# Mutating a minibinder against a halobacterial methyltransferase

The target was methylated-DNA-[protein]-cysteine S-methyltransferase from Halobacteria.

Target sequence, possibly a single domain: MTYELFARQIELDTTRIAEPRHTIREQLAEYENGRRRQFELTFDFTDGFTGDVHRELRTIAYGDTRTYGQIAERLGTAPIAVGQACARNPIPVVIPCHRVVGTDSLGGYIYPGLKEKLLNFEQANTRETDIATSTGDTTHERF

Starting minibinder: GRREQEEAIRLIKEAYRAFRRLGYDLGFLESDFEWLVRLVREGNSARVIETARMMIRYFRDNVPGSERIIELLRRVVETLQ

The two are predicted to dock like this:
């Protein structure tokens, strides 16, 4: 499945997702619009180490990052092995490999330029929610 | 022993400097250079060799101009075998 996210084409292996393509498209559109922070999709993770990395990536909260070294330490492996598993992500964005960064750099990404966009977008949307929450003595009002 | 460890660390640091001169944004590899030095100090030669071989394959396949880095990492493996 091809999807255009922030003016970039991404590929998702929908054979790994139980839900139909229209559900996946709807959730990606909600993510892009800032209305979704977590995907509600059923995944068939690869067995073994690559799947273990992909499962670990899902623990990285929206707007947060982890280093390759941090993931590697948690899984008892080398940072390069984590990076290679990230490059093998069949469903980018949905499995948030864009949230794994180097200590002093963004690190690589399967879609050049999109990683920085995704990280900046998630942080900006977190700040918008914080602003709305800080004015939320009117929790039932809209902006 | 200690002599081999010191030589391996020298080679890893030289490989890191060569990597930095290339100027690529390869942050996971940056973490590996630091991690390799730690493993050498801990005496974990098996993990150093395994990681260095992964790095060599990655540089060969994905990073133009990395021949010196590859050579230095091969010498790390040879030093610790």
């Amino acid at each position: 499945m091809t999807y255009e996210l922030f003016a970039r084409q991404i590929e998702l292996d929908t054979t790994r997702i139980a839900e139909p393509r229209h559900t996946i498209r709807e959730q990606l559109a909600e993510y892009e619009n800032g209305r979704r922070r977590q995907f509600e999709l059923t995944f068939d993770f690869t067995d073994g180490f690559t799947g273990d990395v992909h499962r670990e990536l899902r623990t990285i909260a929206y707007g947060d990052t982890r280093t390759y070294g941090q993931i590697a330490e948690r899984l008892g492996t080398a940072p390069i092995a984590v990076g290679q598993a990230c490059a093998r992500n069949p469903i980018p964005v949905v499995i948030p490999c864009h949230r794994v960064v180097g200590t002093d750099s963004l690190g690589g990404y399967i879609y050049p330029g999109l990683k920085e966009k995704l990280l900046n977008f998630e942080q900006a949307n977190t700040r918008e929610t914080d602003i709305a929450t800080s004015t939320g003595d009117t929790t039932h009002e809209r902006f | 022993g200690r002599r081999e460890q010191e030589e391996a660390i020298r080679l890893i640091k030289e490989a890191y400097r060569a990597f930095r001169r290339l100027g690529y944004d390869l942050g996971f590899l940056e973490s590996d250079f630091e991690w390799l030095v730690r493993l050498v100090r801990e005496g974990n030669s098996a993990r150093v060799i395994e990681t260095a071989r992964m790095m060599i394959r990655y540089f060969r396949d994905n990073v133009p101009g990395s021949e010196r880095i590859i050579e230095l990492l091969r010498r790390v493996v040879e030093t610790l075998q």

All structures and outcomes here were computed, and none was measured in an assay.

## Helices 2 and 3 around target I80

Binder mutation D32I was worth a look, because it impaired predicted binding relative to the reference, meaning the best design so far, here the starting one. From helix 2, D32 had rested against target P79 and I80 and hydrogen-bonded to the I80 backbone. An isoleucine side chain cannot make that bond, which may explain the loss, though the variant could not be placed reliably on the target.

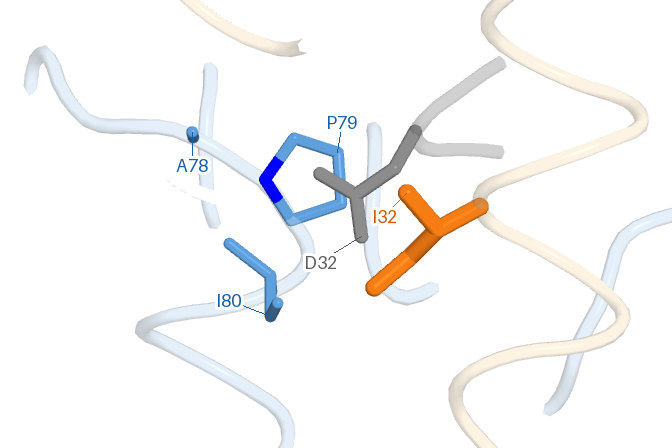
Binder D32I beside target A78, P79 and I80, with the old side chain gray, the new one orange and target residues blue. Each close-up shows one of several predicted models, with close polar atoms joined by dashes; the description keeps to bonds found in a majority of the models.

If I had to sum up the predicted effect of R47K in a word, it'd be neutral. R47, in binder helix 3, had hydrogen-bonded to the backbone of target G76. Lysine kept the positive charge and could plausibly do similar work, but its contacts were uncertain. The reference kept arginine.

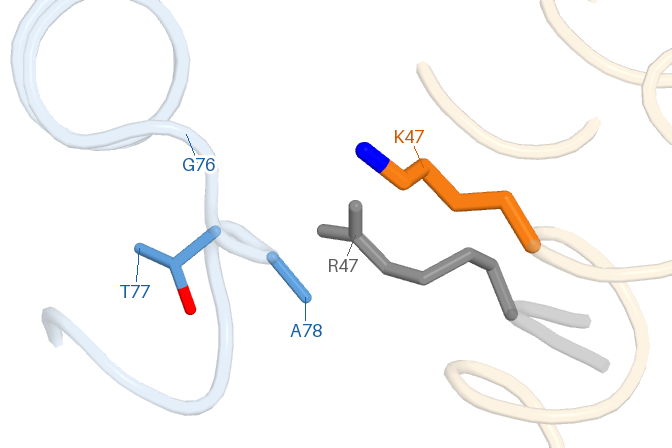
Binder R47K near target G76, T77 and A78.

Predicted affinity following F28L turned out lower. The binder's F28 ring, on helix 2, had nestled against target Y68, I80 and G83. No dependable arrangement emerged for the variant, but my guess is that leucine, although hydrophobic, lacked the broad, flat surface to cover that patch.

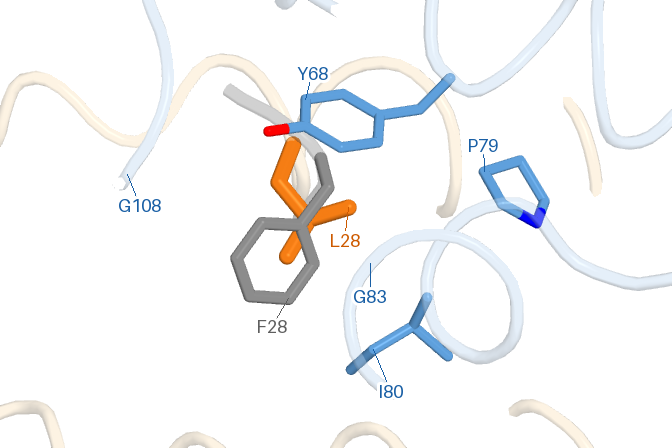
Binder F28L with target Y68, I80 and G83.

The effect of D32L plus M54I on modelled binding was detrimental. Leucine removed the polar group that had bonded to the target's I80 backbone, while isoleucine replaced a flexible helix 3 methionine lying against target I80 and A81. Either could have hurt, and the variant neither separated them nor gave a trustworthy structure.

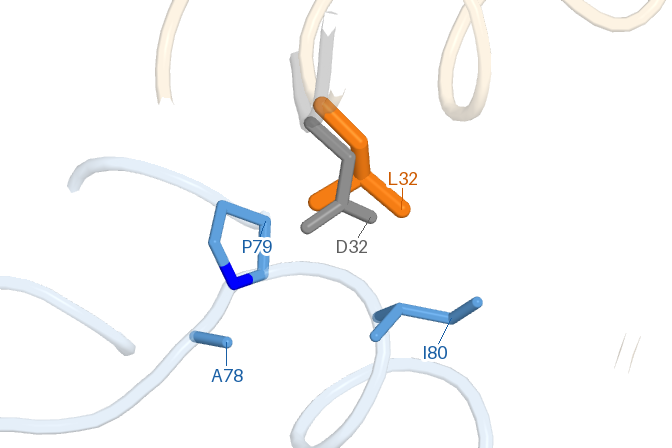
Binder D32L, one of the paired mutations, beside target A78, P79 and I80.

Judged against the reference, W35Y brought an improvement in predicted binding. Tryptophan on binder helix 2 had covered target T77, A78 and P79, and tyrosine kept the A78 and P79 contacts. Aromatic rings often sit well against proline, and the smaller ring may have fitted more comfortably, although the contacts alone did not explain the gain. This variant became the reference.

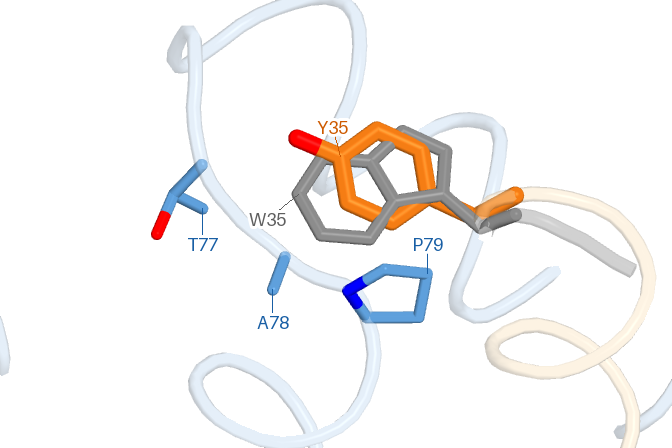
Binder W35Y with target T77, A78 and P79.

D32Y deserved a look, because it severely impaired predicted binding. The binder's aspartate had still been tucked against target P79 and I80, bonded to the latter's backbone. Tyrosine can hydrogen-bond too, but its hydroxyl sits beyond a bulky ring. Crowding seemed likely, though there was no reliable pose to confirm it.

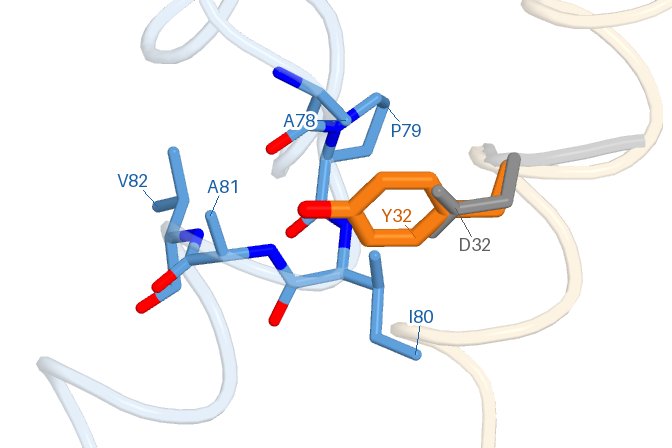
Binder D32Y, laid onto the earlier design's pose, with target A78 through V82.

## Helix 2 and its preceding loop, across the target face

In a word, the prediction for G27R was worse, and by a wide margin. Binder G27 had only grazed target Y68, G102, S105 and G107. A glycine with little contact can still matter by letting a helix approach closely, and arginine may have prevented that. Where the variant would sit remained unclear.

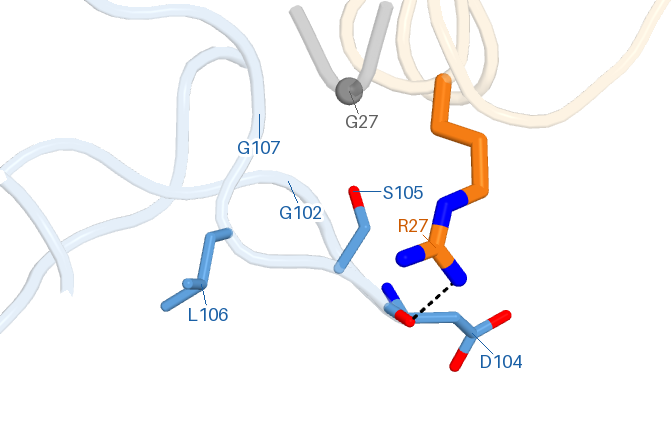
Binder G27R near target G102, S105 and G107.

Computed affinity following Y35V turned out much lower. The binder's tyrosine had lain against target A78 and P79, whereas the valine variant found no convincing placement. Short, beta-branched valine probably could not reach the surface that both aromatic residues had covered, and it is also less suited to a helix.

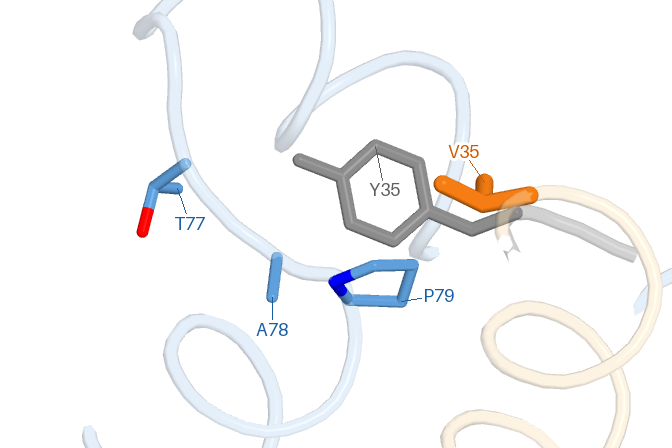
Binder Y35V beside target T77, A78 and P79.

The effect of D32E on predicted binding was strongly detrimental. Glutamate kept the charge of binder D32 and added just one methylene, yet the complex could no longer be modelled with confidence. I took this to mean that bonding to the target's I80 backbone depended on a short side chain, and that charge alone was insufficient.

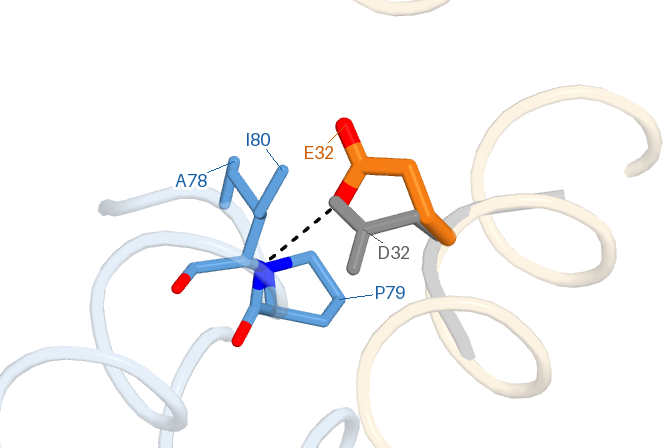
Binder D32E with target A78, P79 and I80.

Against the reference, D25Y together with G27P brought a reduction in expected binding. D25, in the binder's loop, had hydrogen-bonded to the backbone of target G107, which binder G27 had also brushed. Tyrosine might have broken that bond, or proline might have distorted the start of helix 2. With both changed and the geometry uncertain, neither could be singled out.

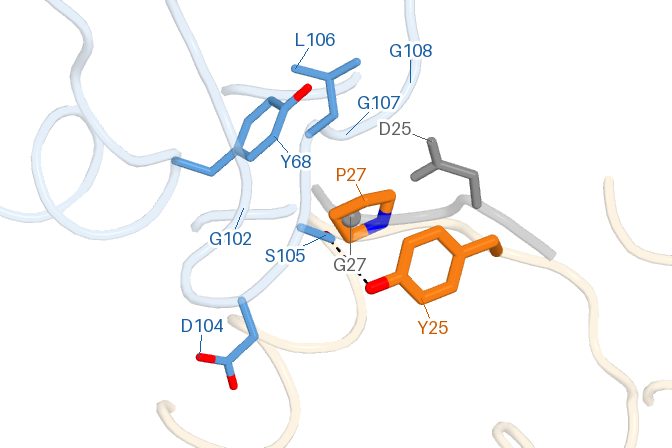
Binder D25Y and G27P near target Y68, S105, G107 and G108.

E30Y merited a look, because it sharply weakened modelled binding. From binder helix 2, E30 had hydrogen-bonded to target S105 and to the backbones of T103 and D104. A flexible carboxylate suits such a loop better than a rigid ring does. The variant's placement was unresolved, but this reference may have relied on E30 to hold that loop.

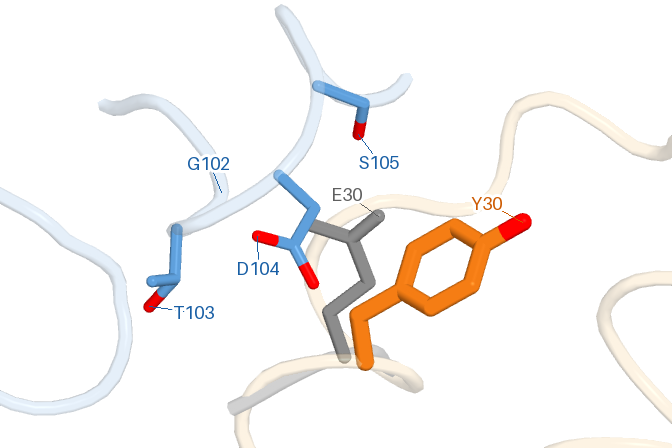
Binder E30Y beside target G102, T103, D104 and S105.

My one-word summary of the prediction for E34Q would be neutral. Glutamate and glutamine at this helix 2 position both merely skimmed target T103, so the charge apparently contributed little. The mutation was not carried forward.

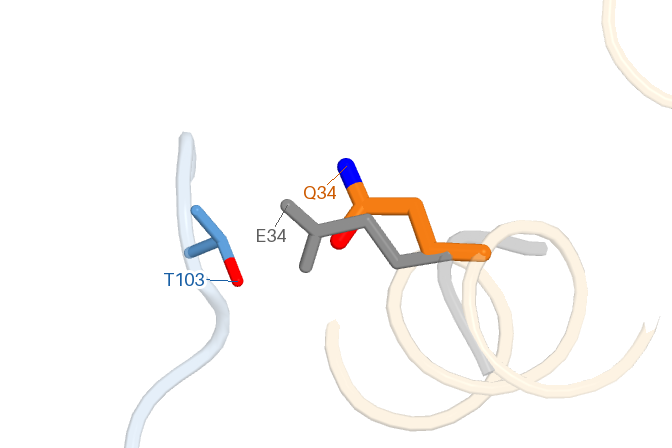
Binder E34Q near target T103.

## The middle of helix 2, facing target Y68 and P79

Predicted affinity following D32S turned out much higher. Serine kept the hydrogen bond to the target's I80 backbone while giving up aspartate's packing against P79 and I80. Elsewhere, binder D25 gained a backbone-to-backbone hydrogen bond with target G108.

A small, uncharged hydroxyl may have let the binder settle without the cost of burying a carboxylate. That reading fitted the other residues tried here: isoleucine and leucine lacked a polar group, while glutamate and tyrosine were longer. The new reference carried W35Y and D32S.

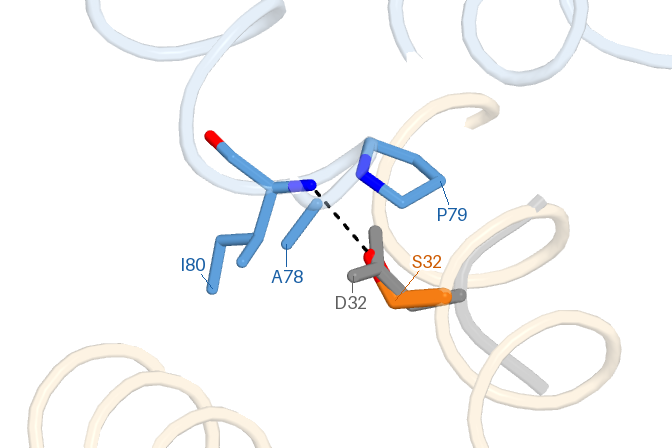
Binder D32S with target A78, P79 and I80.

The effect of F28Y on computed binding was heavily detrimental. The ring still met target Y68, I80 and G83, and binder Y58 gained contact with target Q84. However, binder E30 lost its bonds to the target's T103 and D104 backbones, along with its packing against D104. Accommodating the extra hydroxyl may have shifted the binder away from that loop. Together with the leucine result, this suggested a site closely matched to phenylalanine.

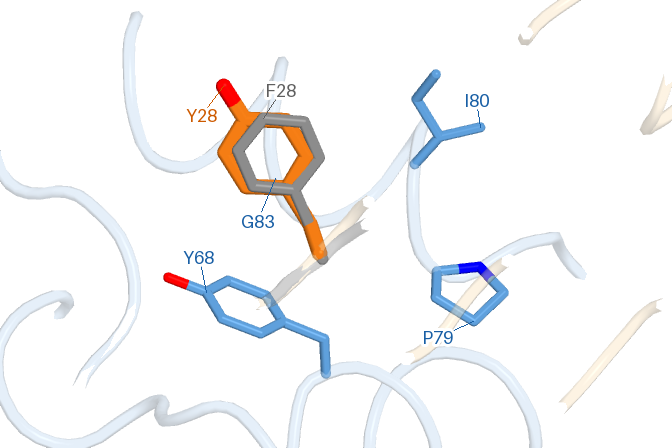
Binder F28Y among target Y68, P79, I80 and G83.

Judged against the reference, S31D with E34Y gave an improvement in predicted binding. Binder S31 had simply leaned on target P79. Aspartate kept that contact, added packing against target Y68 and G102, and hydrogen-bonded to the backbones of Y68, G69 and T103 as well as the T103 side chain. Backbone NH groups at the start of a helix, where target Y68 and G69 lay, are natural partners for a carboxylate.

At binder position 34, glutamate's faint touch on target T103 gave way to a tyrosine that hydrogen-bonded to D104 and lay against F143. Binder D25 lost a bond to target S105. Both mutations looked useful, but neither was tested alone, so the credit belonged to the pair, and both entered the reference.

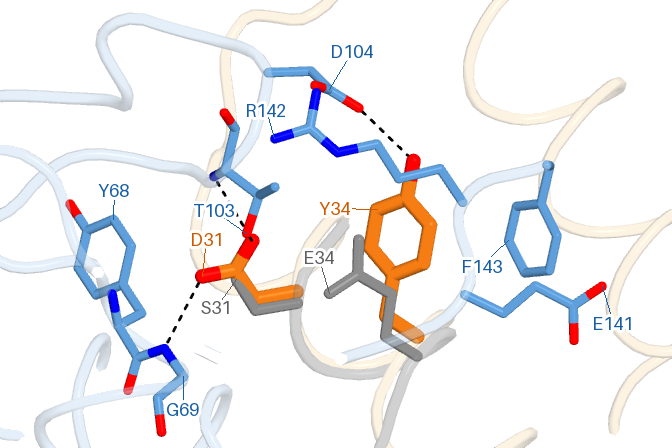
Binder S31D and E34Y with target Y68, G69, T103, D104 and F143.

## The target's C-terminus and the loop around D104

Y16I was worth a look, because it left predicted binding about where it was. Y16, on binder helix 1, had touched target F143, while isoleucine made no lasting target contact. Binder E30 lost its packing and backbone bond with target D104 and its bond to S105. Meanwhile, binder D25 regained its bond to target S105, and binder Y34 picked up contact with target T103. These shifts may have cancelled out. The reference kept Y16.

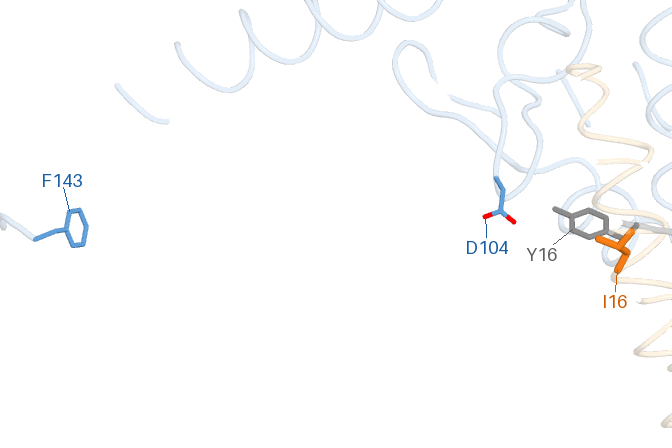
Binder Y16I near target D104 and F143.

Summed up in a word, E30Y on this later reference was predicted to be neutral. The binder gave up glutamate's bonds to target T103, D104 and S105, and tyrosine scarcely reached S105, although binder D25 recovered its bond there. The same mutation had been very costly earlier. Perhaps binder D31 and Y34 now held the loop well enough to make E30 dispensable, though D32S had also arrived in between. The reference kept E30.

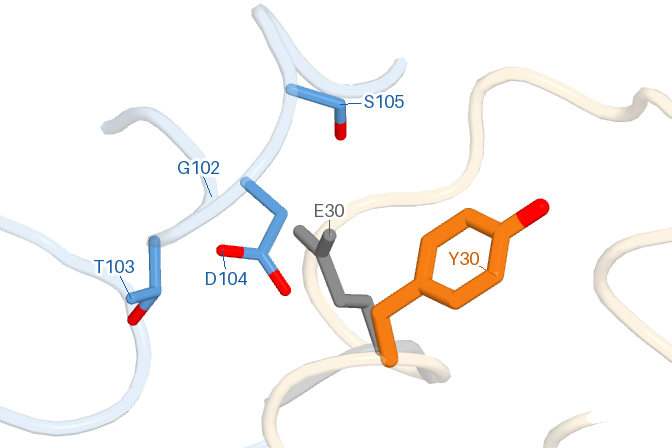
Binder E30Y with target G102, T103, D104 and S105.

## The interface as a whole

The best design combined S31D, D32S, E34Y and W35Y. It had a confidently modelled interface and was predicted to bind far better than the starting minibinder.

Final sequence: GRREQEEAIRLIKEAYRAFRRLGYDLGFLEDSFYYLVRLVREGNSARVIETARMMIRYFRDNVPGSERIIELLRRVVETLQ

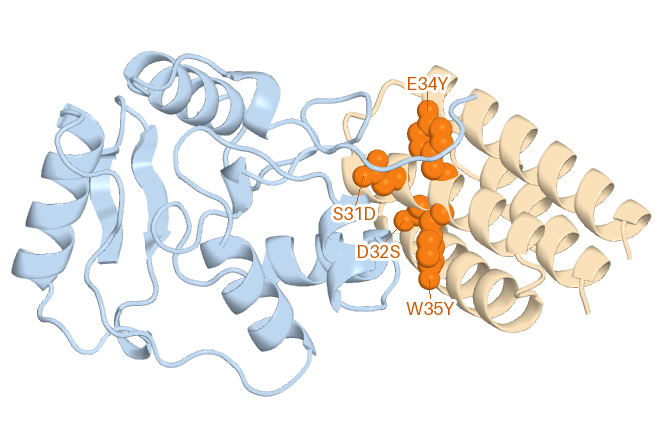
The final complex, with the target pale blue, the binder pale orange and side chains that differ from the start as orange spheres.

The predictions favored a hydrophobic cradle for target I80, built from binder F28, L29, M54, M55 and Y58. Of these, only position 28 was varied alone, and phenylalanine beat both leucine and tyrosine. Alongside, they favored a small polar residue at binder position 32, with serine bonding to the target's I80 backbone, and an aromatic at 35, preferably tyrosine, over target A78 and P79.

Toward the target's loop, they favored binder D31 and Y34 as a pair, with aspartate engaging backbone groups and tyrosine bridging target D104 and F143. Binder D25 and E30 added hydrogen bonds to that loop, although the need for E30 depended on the rest of the design.

On these predictions, the binder changes to avoid were longer or purely hydrophobic side chains at 32, valine at 35, arginine in place of G27, the D25Y and G27P combination, and giving up E30 before the target's loop had other support.